Target sequence, the head-to-tail stopper from Emalynvirus: MNVAVRYHKKEFLGLGGPEEYKEVNEVIAVYRDVPREMIPPSGEAILVEDTAYIIAGQLWDLKGHNVTLEVE

Starting sequence, an 82-residue minibinder: PSLEELYEEAKEQIEKDEGDLLRAMGEEAGREFIRRFSEAIDRRDLDRQREILREYDRKFGKRAILVLTNIMVIVQEAINLQ

The two are predicted to dock like this:
Amino acid sequence: MNVAVRYHKKEFLGLGGPEEYKEVNEVIAVYRDVPREMIPPSGEAILVEDTAYIIAGQLWDLKGHNVTLEVE
Amino acid sequence: PSLEELYEEAKEQIEKDEGDLLRAMGEEAGREFIRRFSEAIDRRDLDRQREILREYDRKFGKRAILVLTNIMVIVQEAINLQ
């Protein structure tokens, strides 16, 4: 399975009003040919460059043999 | 695999995924991605390949991640070999 780790964060802008928060979404890591049993479930942590991120969700594309780990 | 094999795999992957790229990004943006990314492969410019992938991931995000992931892993493996 190919794995992408997508970081999602609401960044506080401090501007006031309706645009006080901005959503950030970006791929922070990809891993080729990860054994399926090594892919942690939602609620567990994954380490990316010495930082632990909590897996909030997963998007599985079994046809494309990949999974996106949504982390916070 | 060698760098040249990874470049060929990347080309094969975008050919395989052309229909999905067009559906995820729209026909015009998808064809432009393929053109720009193929050119970056031909130039052996891994930094440019990463830059293009980041640009289209930011622009299309969740709609494109399923097809972009399988391209990104090939480019990352090539970067790791350098």

The site lies mostly on the target's strands, where nonpolar A4, V27, V30 and L59 mix with polar N2 and N66 and charged R6 and D61. A target loop contributes R32. The binder rests helix 4 against this surface, while helices 1 and 3 add salt bridges.

All structures and outcomes here are computed with a structural model, so they are plausible predictions that have not been checked by measurement. Each trial alters the baseline, the best binder so far.

## Trial 1

What follows from N to Y at position 70, in helix 4?

Result: Predicted binding is greatly reduced, and the baseline stays. Binder N70 hydrogen-bonds to target N2, N66 and the G64 backbone, whereas the variant cannot be placed reliably. A bulky ring probably cannot reproduce the bonds of a compact amide.

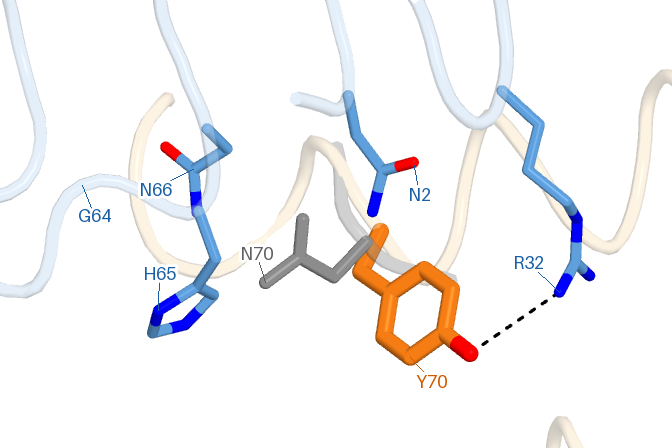
N to Y at position 70 near target N2, G64 and N66, with the old side chain gray, the new one orange and target residues blue. Each close-up shows one of several predicted models, with close polar atoms joined by dashes; the discussion ignores those that don't recur across predictions.

## Trial 2

How does L to H at position 66, in helix 4, fare?

Result: The substitution is predicted to be beneficial and enters the baseline. Histidine keeps leucine's contact with target D61 and the backbone hydrogen bond to target N66, but leaves target L59. Binder D57 gains a backbone hydrogen bond to target R6. A polar ring may suit the acidic D61 better than leucine does.

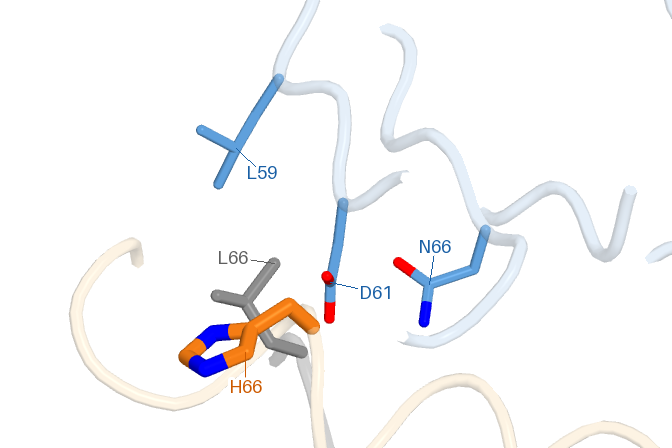
L to H at position 66, with target L59, D61 and N66.

## Trial 3

What if helix 4 takes H to N at position 66, N to G at position 70 and V to T at position 73?

Result: The predicted effect is strongly negative, so none is kept. The old residues reach target N2, V30, R32, D61, G64 and N66; the variant has no dependable binding mode. Losing the amide at position 70 may contribute, but the three effects cannot be separated.

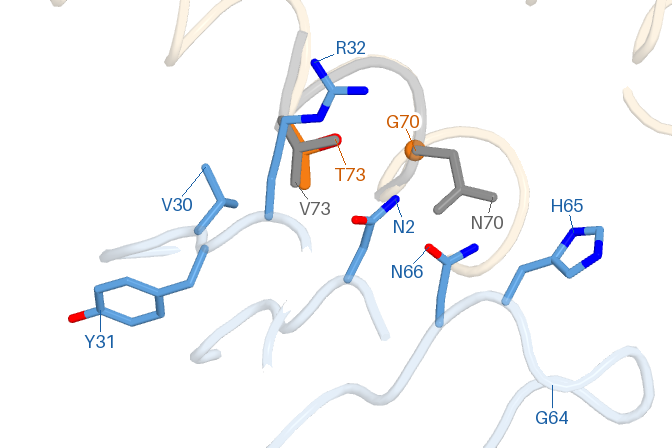
V to T at position 73 and N to G at position 70, near target N2, V30 and N66.

## Trial 4

What comes of I to Y at position 65, Q to K at position 76 and E to L at position 77, all in helix 4?

Result: The variant is far inferior by the score and is dropped. Y65 still touches target R6, trades target T68 for L59 and hydrogen-bonds to target N25. K76 adds target V27 to the V30 contact, while L77 touches target R32 without the former salt bridge. Binder T69 loses target N2 and A4, and binder D57 its backbone bond to R6. Together, the losses seem to outweigh the gains.

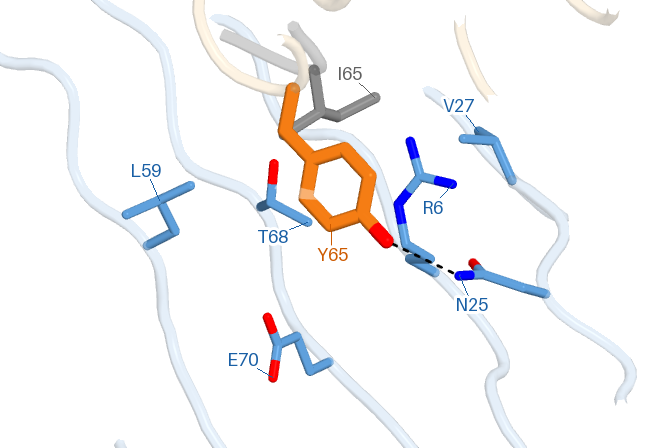
I to Y at position 65, with target R6, N25, L59 and T68.

## Trial 5

What does T to F at position 69, in helix 4, do?

Result: Predicted affinity decreases sharply, and threonine stays. It nestles against target N2, A4 and N66, where there is probably too little room for a phenyl ring. The variant's placement is uncertain.

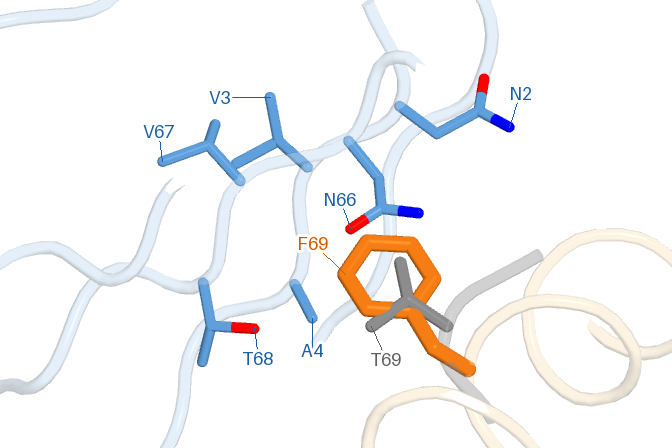
T to F at position 69, with target N2, A4 and N66.

## Trial 6

How does L to Y at position 6, in helix 1, compare with the baseline?

Result: Predicted binding is essentially unchanged, and leucine remains. Either side chain only grazes target R32, suggesting a peripheral position. Binder E77 gains contact with R32, while binder D57 loses its backbone bond to target R6.

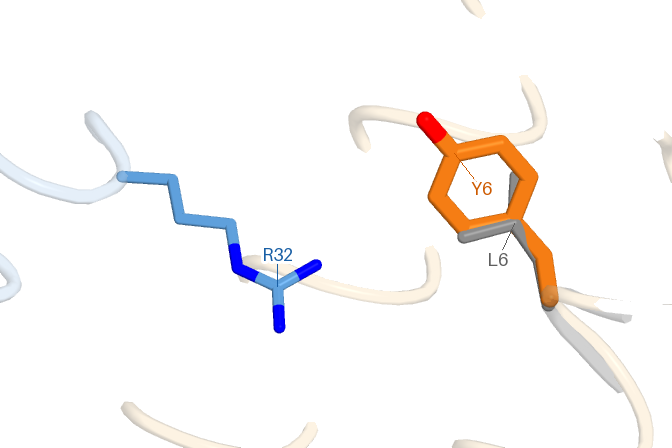
L to Y at position 6, with target R32.

## Trial 7

What happens with V to E at position 73, in helix 4?

Result: It is predicted to be highly deleterious and is discarded. Valine sits against target N2, V30 and R32, but glutamate yields no trustworthy complex. A longer, charged side chain probably fits poorly here, despite the nearby arginine.

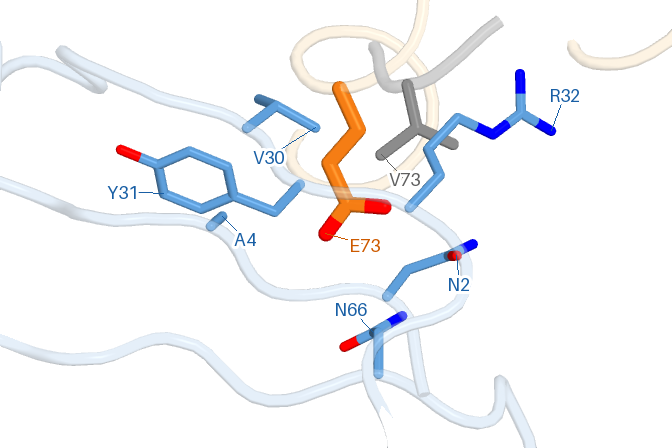
V to E at position 73, with target N2, V30 and R32.

## Trial 8

What is the effect of I to Q at position 74, in helix 4?

Result: Predicted binding is greatly reduced, so isoleucine stays. It scarcely reaches target R32, yet the variant has no reliable placement. The contacts do not explain this; perhaps isoleucine supports the binder's own fold.

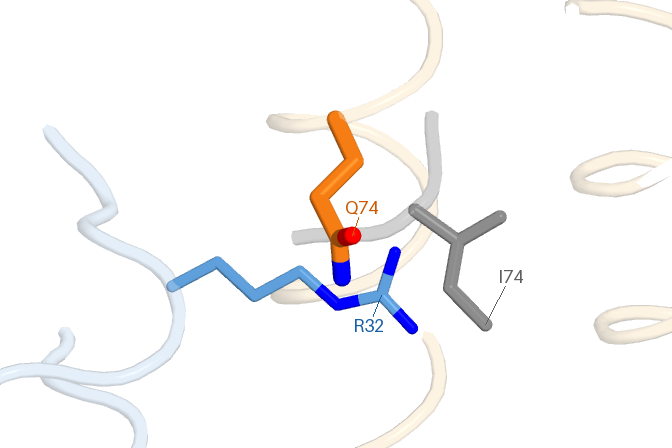
I to Q at position 74, overlaid on the earlier design's pose, with target R32.

## Trial 9

What follows from D to A at position 57 in helix 3, K to E at position 62 in a loop and E to D at position 77 in helix 4?

Result: Predicted affinity increases, and all three join the baseline. A57 gives up the salt bridge and backbone bond to target R6 and only brushes target N25 and V27. Position 62, formerly skimming target L59 and E70, now puts a like charge near that glutamate. D77 preserves the salt bridge to target R32. Binder R58 newly contacts target E26 and forms a salt bridge with it, which may outweigh the costs, though no single substitution can be credited.

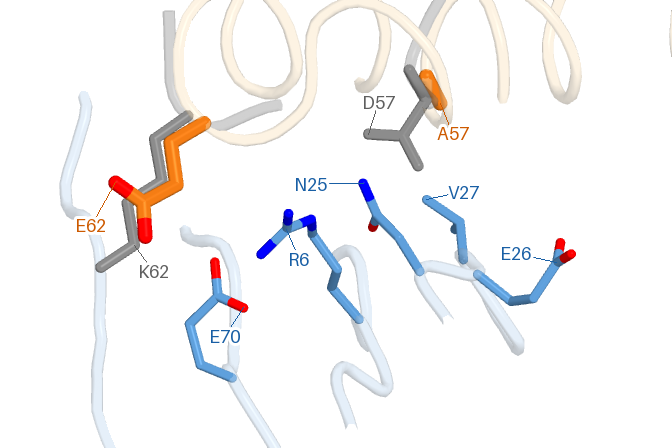
D to A at position 57 and K to E at position 62, with target R6, E26 and E70.

## Trial 10

What if helix 4 carries H to R at position 66, N to S at position 70 and V to I at position 73?

Result: The combination is far inferior by the score and is set aside. Baseline contacts with target N2, V30, D61 and N66, among others, give way to an uncertain arrangement. Serine may be too short for asparagine's bonds, or the larger residues may crowd the site.

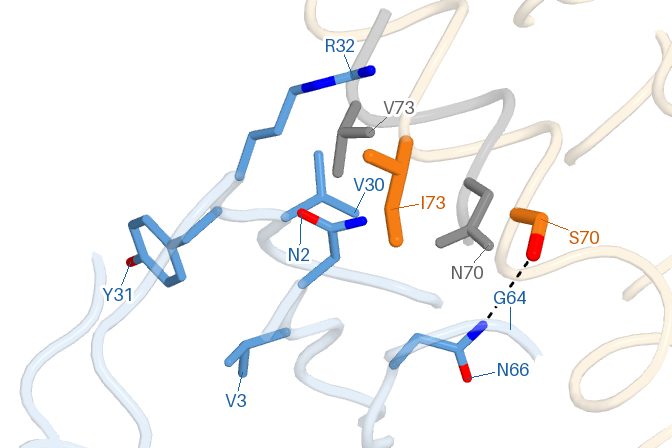
V to I at position 73 and N to S at position 70, near target N2, V30 and N66.

## Trial 11

How does E to G at position 9, in helix 1, fare?

Result: The predicted effect is negative, and glutamate stays. Its salt bridge to target R32 disappears, and glycine makes no lasting target contact. Binder R58 also loses its packing against target E26. The charge pair probably helps, and glycine may loosen the helix too.

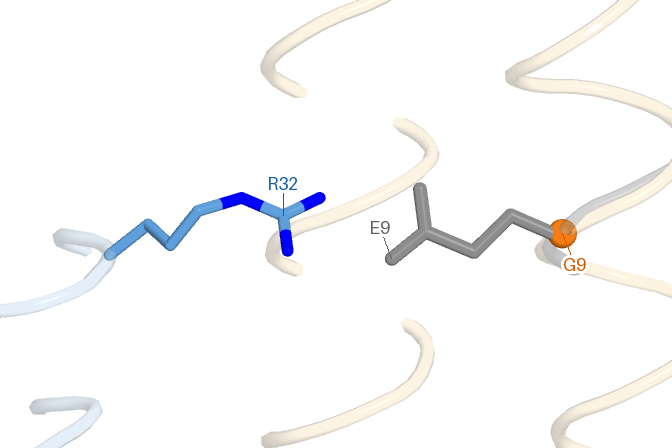
E to G at position 9, with target R32.

## Trial 12

What comes of E to S at position 62 in the loop, with N to A at position 70 and M to K at position 72 in helix 4?

Result: Predicted affinity decreases steeply, leaving the baseline as it is. No credible complex emerges. Serine removes the like charge near target E70, but alanine lacks asparagine's hydrogen-bonding amide, and lysine brings charge where methionine meets target V27 and V30. Either helix substitution could be responsible.

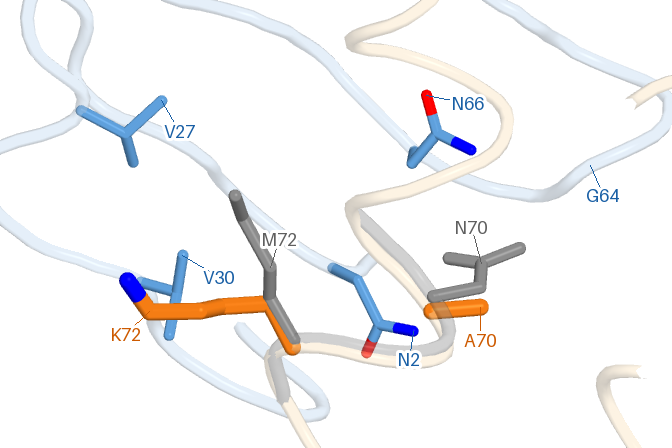
M to K at position 72 and N to A at position 70, overlaid on the earlier pose, with target N2, V27, V30 and N66.

## Trial 13

What do E to D at position 9, R to K at position 58 and D to L at position 77 do across helices 1, 3 and 4?

Result: Together they are predicted to be strongly deleterious and are not retained. Binder E9 and D77 form salt bridges with target R32, and binder R58 with target E26; the variant's contacts cannot be assigned reliably. Changing the reach of two charges and removing another plausibly disrupts these pairings.

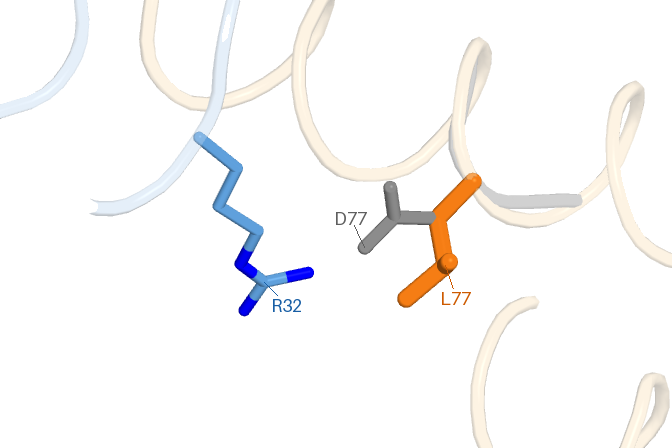
D to L at position 77, overlaid on the earlier pose, with target R32.

## Trial 14

What happens with A to V at position 57, in helix 3?

Result: It is predicted to be about neutral, so alanine remains. Valine turns alanine's faint contacts into a backbone hydrogen bond to target N25 and packing against target V27. Binder R54 replaces R58 in resting against target E26, and binder I65 loses target A4. Gains and losses appear to cancel.

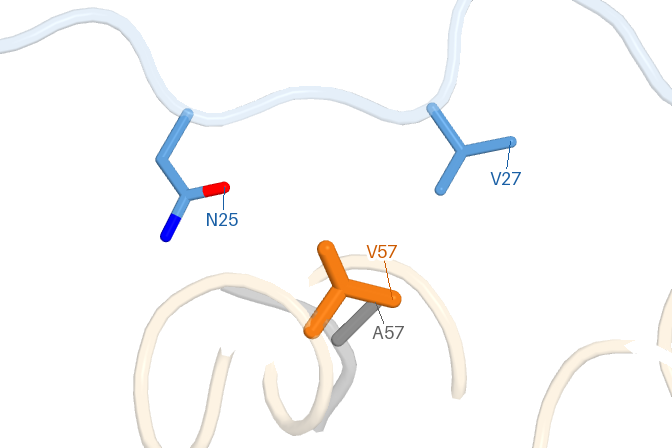
A to V at position 57, with target N25 and V27.

## Trial 15

How does V to L at position 73, in helix 4, compare?

Result: Predicted binding is severely reduced, and valine stays. Its fit against target N2, V30 and R32 is replaced by no well-defined arrangement. Since leucine is also nonpolar, size and shape probably matter here.

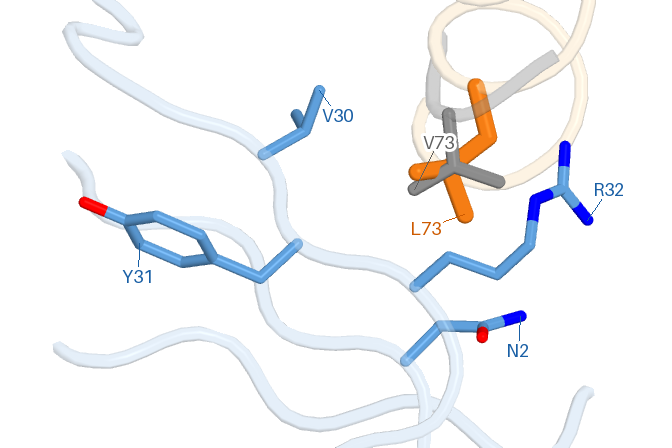
V to L at position 73, with target N2, V30 and R32.

## Trial 16

What follows from R to E at position 58 in helix 3, E to Y at position 62 in the loop and N to A at position 70 in helix 4?

Result: The predicted effect is strongly negative, and none is adopted. The variant cannot be positioned with confidence. Tyrosine removes the like charge near target E70, but reversing the charge facing target E26 and losing binder N70's hydrogen bonds may both be costly.

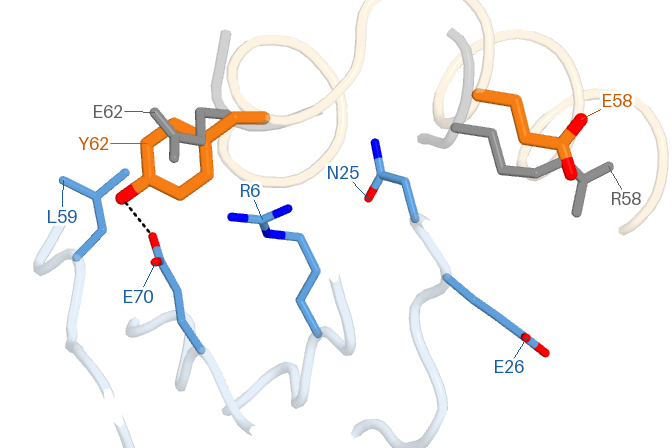
E to Y at position 62 and R to E at position 58, with target E26, L59 and E70.

## The overall best design

Final sequence: PSLEELYEEAKEQIEKDEGDLLRAMGEEAGREFIRRFSEAIDRRDLDRQREILREYARKFGERAIHVLTNIMVIVQDAINLQ

This design, from trial 9, is far superior to the start by the score, and its interface is predicted with confidence. It carries D to A at position 57, K to E at position 62, L to H at position 66 and E to D at position 77.

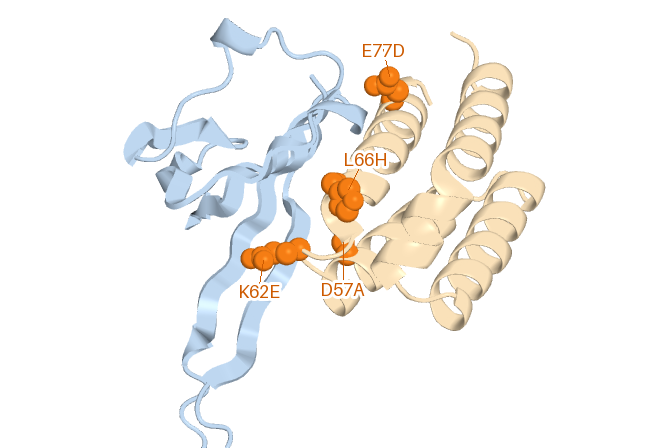
The final complex, with the target pale blue, the binder pale orange and side chains that differ from the start as orange spheres.

## What this target wants

The predictions favor compact side chains at the center of binder helix 4: threonine at 69 against target N2, A4 and N66, asparagine at 70 bonding to target N2, G64 and N66, and valine at 73 against target V30. Histidine is preferred to leucine at 66, beside target D61. Binder I65, M72 and Q76 extend the contact surface, though none is tested alone.

Around this center, the favored design pairs acidic residues at 9 and 77 with target R32, and arginine at 58 with target E26. Binder position 6 tolerates tyrosine, and 57 takes alanine or valine. The predictions disfavor aromatic rings at 69 or 70, glutamate or leucine at 73, glutamine at 74 and glycine at 9.